# Minibinder substitutions against a glutathione S-transferase

The target is a glutathione S-transferase from Gammaproteobacteria.

Target sequence: MSLNPNGKIPVLVLEDGRVLSESNAILGYLAEGTKFIPTDTFIKAKMYQWMFFEQYSHEPFIAVARFINKYLGLPPERIEEYHNLQPKGHKALSIMDNALVEHDYLVGNELTIADIALYAYTHVAEEGGFNLKLYPNIQVWCQRIREYLGYVDMI

Starting binder sequence: SLLLKLFVLIKLIFKNNGDVEKIADKINKVMEKVQEKEEKGELDEEEKEEFSKVKRIVKAFYKQFGGKFKYKRLN

Structure prediction before any mutation:
């Protein structure tokens, strides 16, 4: 059974009928003009570097491992696949943890949509078997983002 | 930020073939809570603008997923 059982790719349909696909492109579109997209050309390029890292190097392993474990219950026919995802998922988390040694956020000291894109599956990665205790800078970063997100609930 | 919460939920729903209805319910509960604050006059102008943008985004996603959601609370 595929990870997308209905075969449809989720899309954003605008009021004028135009269609946008790819979750990271959608985030970029929705965040345009906000402080969550840097205006400096080089810093914005670093943001997109992390957005592509999320799509290519992070999500395919961490989100898939979570789906196999949490939603499918780790069925016997998927056990080898699940284990093969672990080294690449841990490599992605190690790269993130190392980048966070010098900065509060992935691009620098300001939160961008790159942090949100990576936070989405990182903060629940233990549901896919990834021990976040191995990544202390990620733990601090996740807590920082969690607190940032909770501010709206306090209104 | 409500917008950032929506972004996290967008990321989760796009790759998660799990329980879309649970994610939709969480979005609905957050939207209803903020709607109550707006009706009480408890949002400042920046919060009102953010909420208006988020309402349009959530409506667009409910339209895309309408056959899988039981509740539409965005009118």
């Amino acid at each position: 059974m595929s990870l997308n059982p209905n075969g449809k790719i989720p899309v954003l349909v605008l009021e004028d009928g135009r269609v946008l696909s790819e979750s990271n492109a959608i985030l970029g579109y929705l965040a345009e003009g906000t402080k969550f997209i840097p205006t400096d050309t080089f810093i914005k390029a670093k943001m997109y570097q992390w957005m592509f890292f999320e799509q290519y190097s992070h999500e395919p392993f961490i989100a898939v491992a979570r789906f196999i474990n949490k939603y499918l219950g780790l069925p016997p026919e998927r056990i080898e696949e699940y284990h093969n995802l672990q080294p690449k998922g841990h490599k992605a988390l190690s790269i993130m943890d190392n980048a966070l040694v010098e900065h509060d956020y992935l691009v620098g000291n300001e939160l961008t949509i790159a942090d949100i894109a990576l936070y989405a599956y990182t903060h629940v990665a233990e549901e896919g078997g990834f021990n976040l205790k191995l990544y202390p800078n990620i733990q601090v970063w996740c807590q920082r983002i969690r607190e940032y997100l909770g501010y709206v609930d306090m209104i | 930020s409500l917008l950032l919460k929506l972004f996290v939920l967008i990321k989760l729903i796009f790759k998660n073939n799990g329980d879309v209805e649970k994610i939709a319910d969480k979005i609905n509960k957050v939207m209803e809570k903020v709607q109550e604050k707006e009706e009480k006059g408890e949002l400042d102008e920046e919060e009102k603008e953010e909420f208006s943008k988020v309402k349009r985004i959530v409506k667009a996603f409910y339209k895309q997923f309408g056959g899988k959601f039981k509740y539409k609370r965005l009118n």

All structures and binding outcomes here are computed predictions, and none comes from an assay.

## Leu4→Phe, Asn17→Pro, Lys53→Arg

In the binder's first helix, Leu4 sits against target Phe36, Leu111, Ile116, Tyr148 and Leu149. Loop residue Asn17 has no lasting contact, and Lys53, in the third helix, hydrogen-bonds to the target's Leu30 backbone.

This variant is predicted to improve binding and becomes the baseline. In a shifted pose, Phe4 adds target Ile145, Arg53 reaches Glu32 and Thr34, and Pro17 stays free. The ring may fill the hydrophobic pocket better, though no substitution is tested alone.

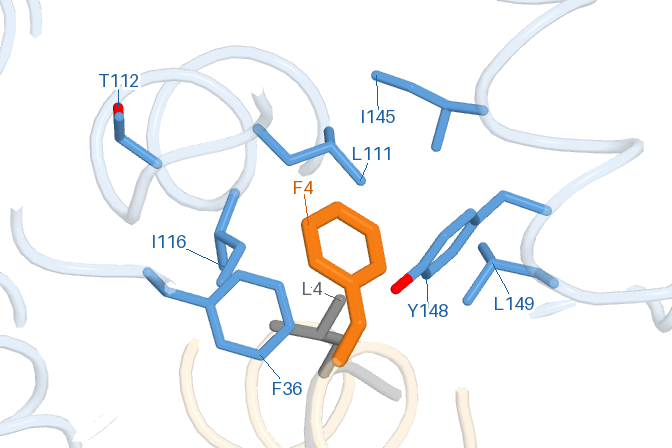
Leu4→Phe near target Phe36, Ile116 and Ile145, with the old side chain gray, the new one orange and target residues blue. Throughout, dashed lines are the polar contacts of just the one model drawn; only those that persist from model to model count as bonds in the text.

## Phe4→Trp, Leu9→Glu, Lys26→Phe, Arg53→Tyr

Phe4 occupies that pocket, Leu9 and second-helix Lys26 touch target Met154, and Arg53 bonds to the target's Glu32 backbone.

Together the substitutions are computed to be strongly unfavorable, leaving no reliable pose. An oversized tryptophan or a charge beside methionine could be responsible.

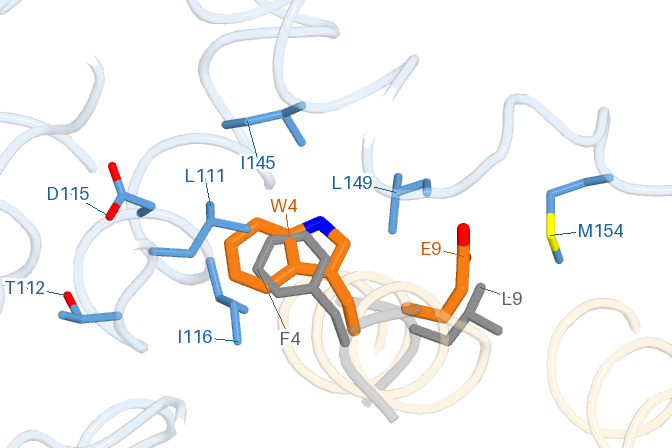
Phe4→Trp and Leu9→Glu with target Leu111, Ile116 and Met154.

## Lys26→Tyr

Binder Lys26 lies against target Met154. Tyrosine here is predicted to impair binding. It loses that contact and only grazes target Asp153, suggesting that a flexible chain fits better than a rigid ring.

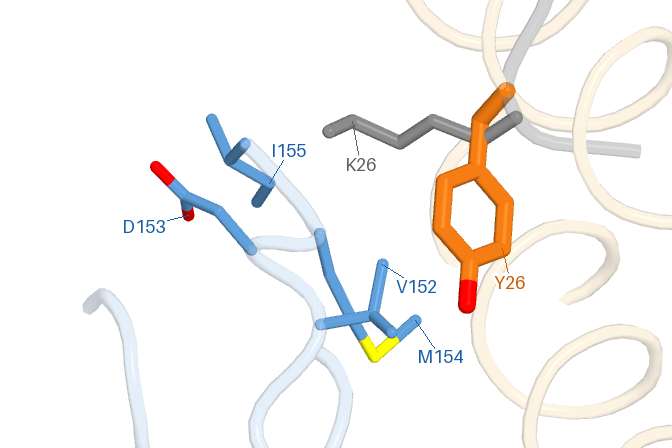
Lys26→Tyr beside target Asp153 and Met154.

## Lys15→Arg

Lys15, ending the first helix, contacts target Ser23 and Tyr121 and forms a salt bridge with Glu59. Predicted binding is essentially unchanged, so the baseline stands. Arginine keeps the bridge and trades target Ser23 for Ala63; either positive side chain seems adequate.

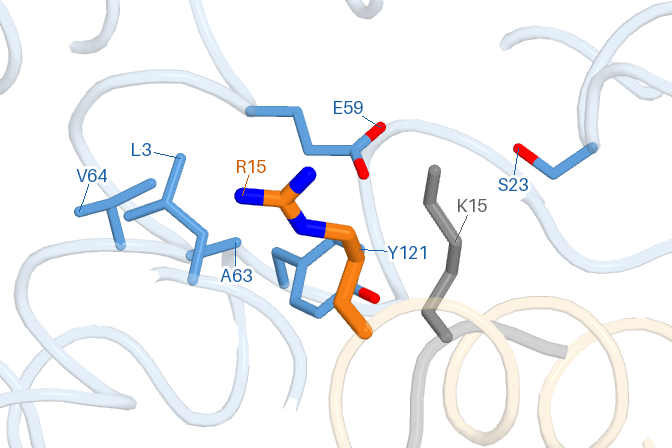
Lys15→Arg with target Glu59, Ala63 and Tyr121.

## Lys11→Asn

Binder Lys11 hydrogen-bonds to target Ser23 and Asn24, pairs with Glu54 and Glu59, and touches Leu27, Ala117 and Ala120. The substitution is computed to be neutral and is not kept.

Asn11 bonds to the target's Ile116 backbone, while binder Lys15 gains a bond to Ser23 and contact with Ala117. This may compensate for the lost salt bridges.

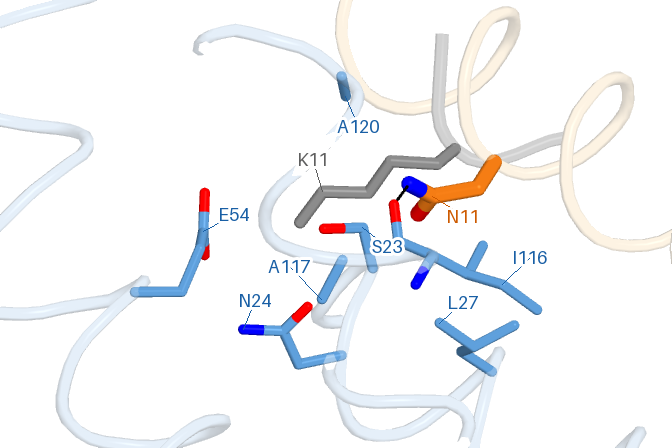
Lys11→Asn among target Ser23, Glu54 and Ile116.

## Leu3→Arg

Binder Leu3 rests on target Thr34 and Phe36. Arginine is predicted to impair binding severely, and the complex cannot be modelled with confidence. A charge probably suits this nonpolar contact poorly.

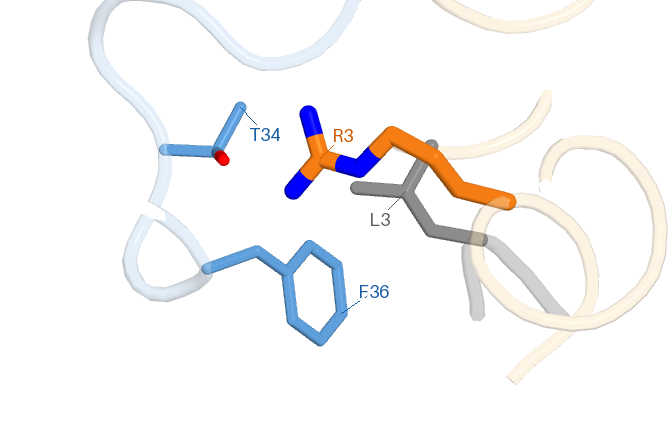
Leu3→Arg beside target Thr34 and Phe36.

## Lys11→Arg

Binder Lys11 links target Ser23, Asn24, Glu54 and Glu59. This exchange is computed to be unfavorable. Arg11 keeps the first three partners and bonds to the Ala117 backbone, but loses Glu59 and Leu27. Since asparagine is tolerated without either salt bridge, bulk is a likelier cause than the lost charge pair.

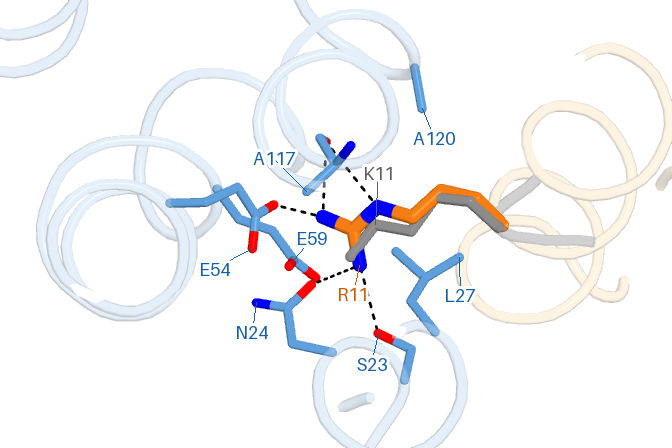
Lys11→Arg with target Ser23, Asn24, Glu54 and Glu59.

## Lys5→Arg

In the first helix, Lys5 contacts target Leu149 and Met154. Arginine is predicted to improve binding and joins the baseline.

Arg5 hydrogen-bonds to the target's Leu149 backbone and touches Val152, while binder Asn16 gains a bond to target Arg66. The longer side chain, with its extra donors, plausibly reaches the backbone carbonyl more easily.

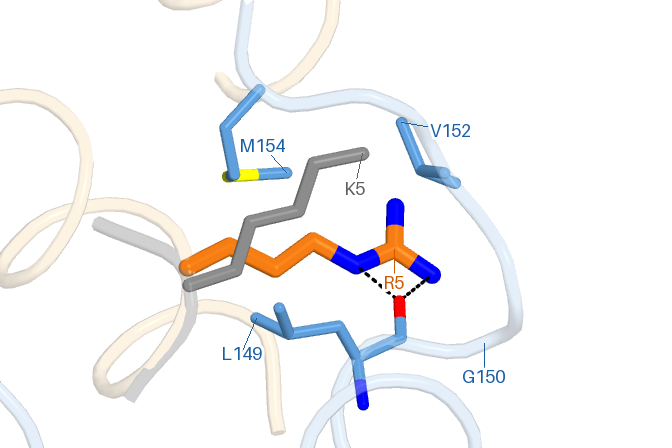
Lys5→Arg near target Leu149, Val152 and Met154.

## Phe7→Lys, Lys59→Asn, Phe61→Arg

Binder Phe7 covers target Leu27, Leu30, Ala31, Phe36 and Ile116. In the third helix, Lys59 pairs with target Glu15, and Phe61 touches target Leu12 and Leu30.

The combination is computed to be unfavorable. The binder docks differently, with Lys7 and Asn59 disengaged and Arg61 at target Val152 and Ile155. Charging two hydrophobic contacts likely undermines the earlier pose.

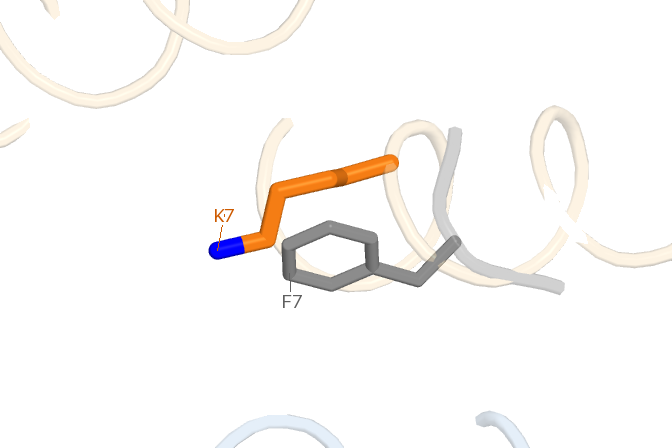
Phe7→Lys, with the old binder laid onto the new pose and no target residue near enough to draw.

## Phe14→Leu, Asn16→Glu, Glu46→Asp, Phe61→Ile

Binder Phe14 touches target Pro10, Val11, Ser23 and Ile26, while loop residue Asn16 bonds to target Arg66 and touches Tyr121. Glu46 has no stable partner, and Phe61 meets target Leu12 and Leu30.

This variant is predicted to improve binding greatly, and all four substitutions carry forward. Glu16 forms a salt bridge with target Arg66 and hydrogen bonds with Tyr71 and Ser2. Leu14 retains target Ser23 and Ile26, Ile61 retains Leu12, and Asp46 remains free. The new charge pair is an appealing explanation, but the smaller hydrophobic residues may also seat better.

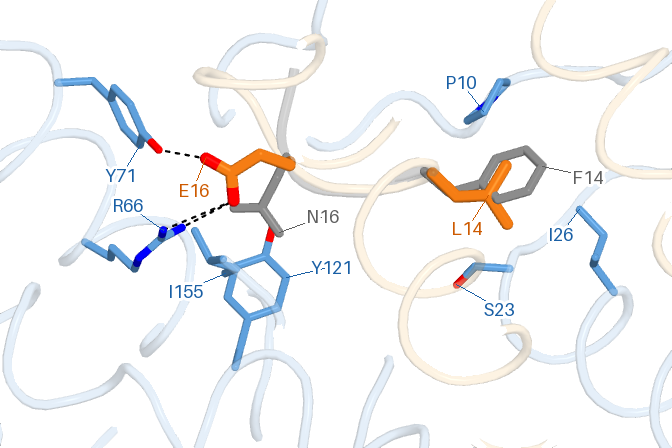
Phe14→Leu and Asn16→Glu with target Ser23, Ile26, Arg66 and Tyr71.

## Lys11→Leu, Glu16→Trp, Lys26→Tyr, Glu50→Trp

Binder Lys11 pairs with target Glu54, and Glu16 with Arg66. Lys26 contacts target Asp153 and Met154, and third-helix Glu50 touches target Thr34.

The set is predicted to impair binding. As the pose shifts, Leu11 meets target Leu27, Leu30 and Ile116, and Trp16 moves to His123 and Tyr151. Tyr26 keeps only Met154, and Trp50 adds Phe36. The extra packing apparently cannot replace the lost polar bonds and binder Phe4's lost pocket contacts.

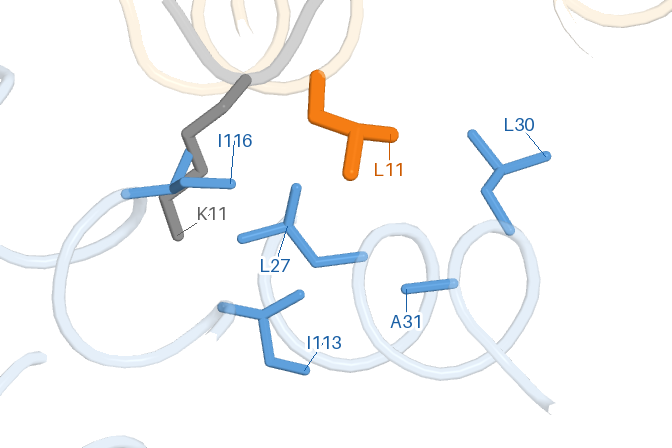
Lys11→Leu near target Leu27, Leu30 and Ile116, with the old binder laid onto the new pose.

## Val8→Ala, Pro17→Leu, Ala60→Leu

Binder Val8 contacts target Ile116, Leu149 and Met154. Pro17 lies against target Phe67 and Tyr71, and Ala60 against target Leu12 and Leu14.

These changes are computed to be unfavorable. In a shifted pose, Ala8 keeps only Leu149, Leu17 moves to target Ala120 and Tyr121, and Leu60 adds Glu15. Thinner packing at position 8 and a looser loop may both contribute.

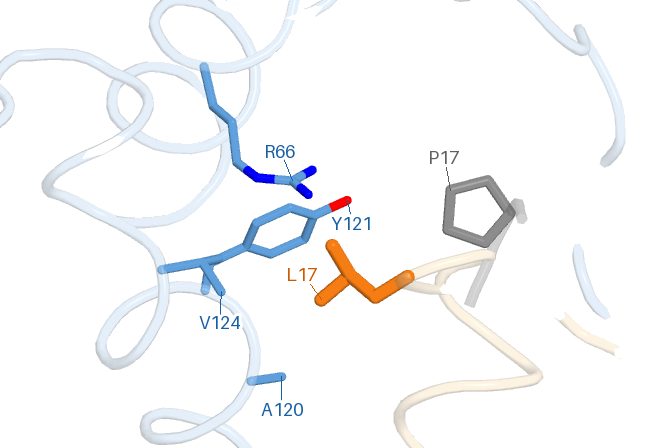
Pro17→Leu near target Ala120 and Tyr121, with the old binder laid onto the new pose.

## Phe7→Leu, Lys11→Ser, Arg53→Lys

Binder Phe7 covers target Leu30, Ala31, Phe36 and Ile116, and Lys11 bonds to Ser23, Asn24 and Glu54. Arg53 hydrogen-bonds to the target backbone at Tyr29, Leu30 and Glu32.

Here the substitutions are predicted to impair binding sharply. The pose moves, Leu7 swaps Ala31 for Leu27, Ser11 scarcely reaches the target, and Lys53 bonds only to Glu32. Several anchors probably weaken at once.

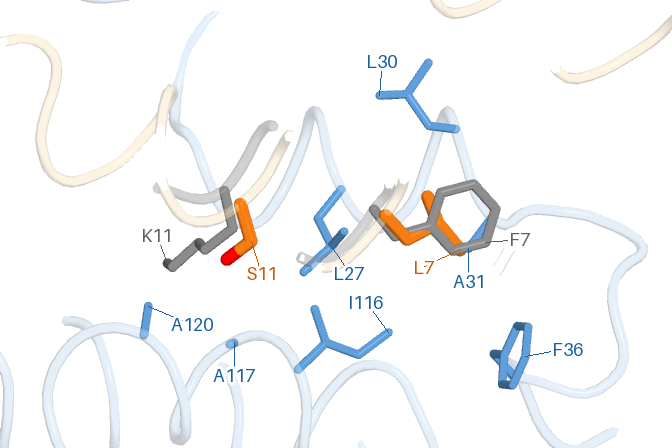
Phe7→Leu and Lys11→Ser with target Leu27, Leu30, Phe36 and Ile116.

## Phe7→Leu, Gly18→Pro, Val34→Leu

Binder Phe7 lies on the patch around target Phe36, loop residue Gly18 brushes target Ser2 and Tyr71, and second-helix Val34 has no regular contact.

The result is computed to be highly unfavorable. Leu7 gains target Leu27 but loses Ala31 and Phe36, Pro18 meets Phe67 and Tyr71, and Leu34 stays free. Both Leu7 variants fare badly, hinting that the ring matters, although proline could also strain the loop.

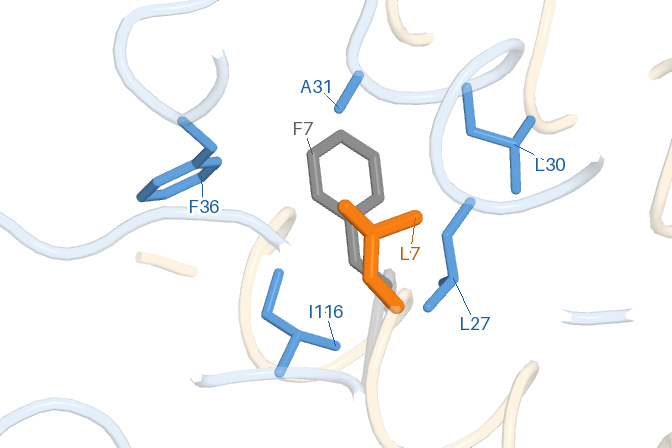
Phe7→Leu with target Leu27, Ala31 and Phe36.

## Leu9→Val, Lys11→Leu, Arg56→Met, Lys59→Asn

Binder Leu9 touches target Met154, and Lys11 and Lys59 pair with target Glu54 and Glu15, respectively. Arg56 bonds to target Tyr29 and touches Leu14, close to the like charge of Arg18.

This variant is predicted to impair binding heavily and yields no dependable pose. Losing several polar links may outweigh any relief from repulsion.

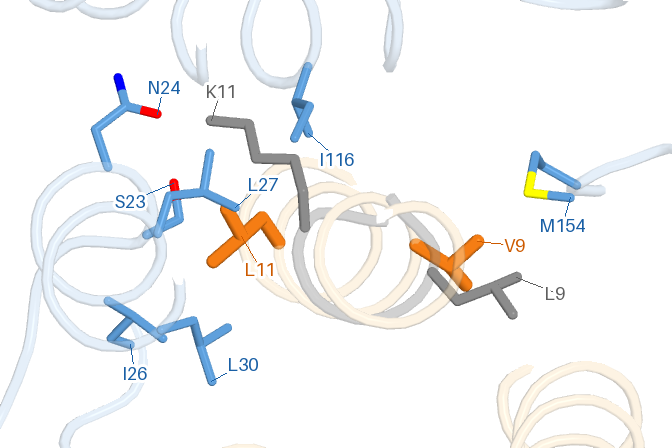
Lys11→Leu and Leu9→Val near target Ser23, Leu27 and Met154, with the variant laid onto the earlier pose.

## Asp19→Glu, Arg53→Ala, Phe65→Trp

Loop residue Asp19 bonds to target Tyr71, Arg53 grips the target backbone around Leu30, and third-helix Phe65 touches target Met1.

The three together are computed to be very unfavorable. The binder shifts, Glu19 only skims Tyr71, and Ala53 and Trp65 lose contact. Removing arginine's three backbone bonds is a plausible cause, though it is not isolated.

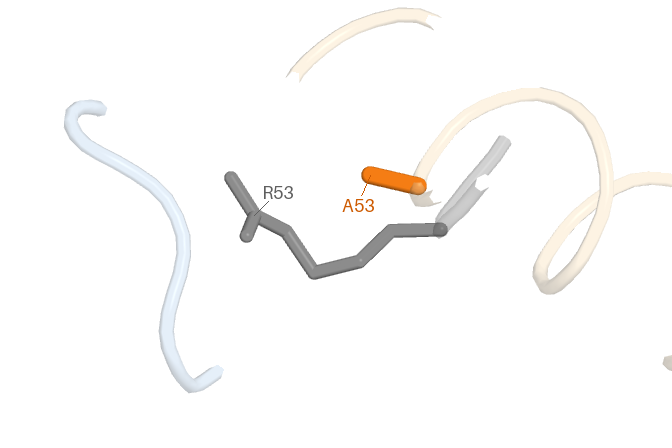
Arg53→Ala, with the old binder laid onto the new pose and no target residue within drawing range.

## Arg5→Ala, Leu9→Tyr, Leu12→Ala, Ala60→Leu

Binder Arg5 bonds to the target's Leu149 backbone. Binder Leu9 and Leu12 share target Met154, with the latter also touching Ala120 and Ile155. Ala60 faces target Leu12 and Leu14.

The variant is predicted to impair binding. In a displaced pose, Ala5 touches only target Val152, Tyr9 makes glancing contacts, Ala12 disengages, and Leu60 meets target Leu14 and Glu15. The first helix likely loses its hold near the target's C-terminus.

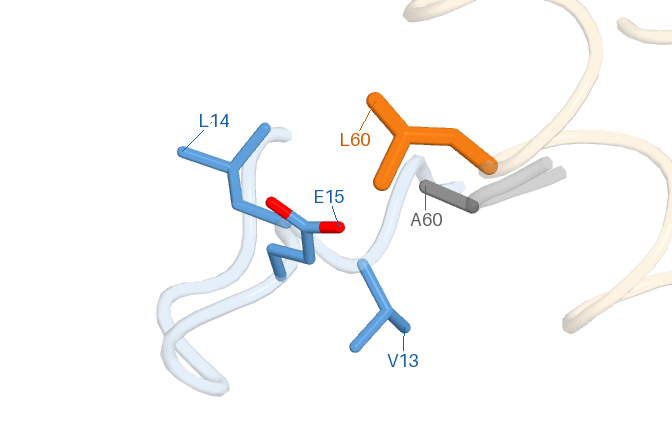
Ala60→Leu beside target Val13, Leu14 and Glu15, with the old binder laid onto the new pose.

## Resulting design

The best design carries Leu4→Phe, Lys5→Arg, Phe14→Leu, Asn16→Glu, Asn17→Pro, Glu46→Asp, Lys53→Arg and Phe61→Ile. Its interface is modelled confidently, and it is predicted to bind far better than the starting binder.

Final binder sequence: SLLFRLFVLIKLILKEPGDVEKIADKINKVMEKVQEKEEKGELDEDEKEEFSRVKRIVKAIYKQFGGKFKYKRLN

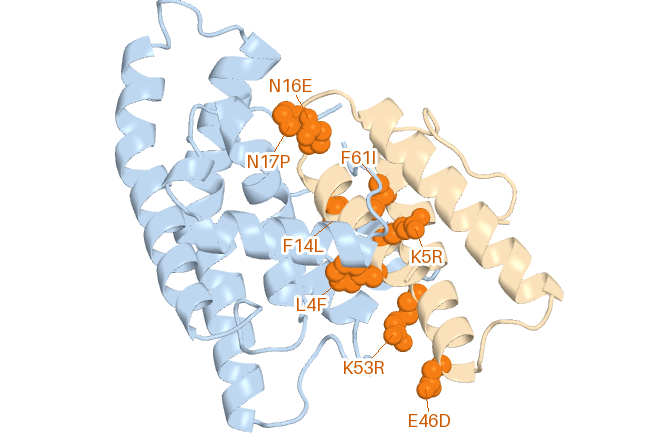
The whole final complex, with the target pale blue, the binder pale orange and the changed side chains as orange spheres.

## What the target wants

The predictions favor a first helix with a hydrophobic face: Phe4 and Phe7 around target Phe36 and Ile116, Leu3 alongside, and Val8, Leu9 and Leu12 around target Met154. Smaller nonpolar residues at binder positions 14, 60 and 61 appear to suit the surface near target Ile26 and Leu12.

Among polar contacts, they favor Arg5 and Arg53 at the target backbone and Glu16 opposite target Arg66, in a loop with Pro17 against target Phe67 and Tyr71. Binder position 15 accepts lysine or arginine opposite target Glu59, and position 11 accepts lysine or asparagine.

Single substitutions argue against arginine at positions 3 and 11 and tyrosine at 26, and support arginine at 5. The other preferences rest on contacts and combined changes. More tentatively, these advise against replacing Phe7 or Arg53, trimming or charging the hydrophobic face, and trading polar bonds for bulk.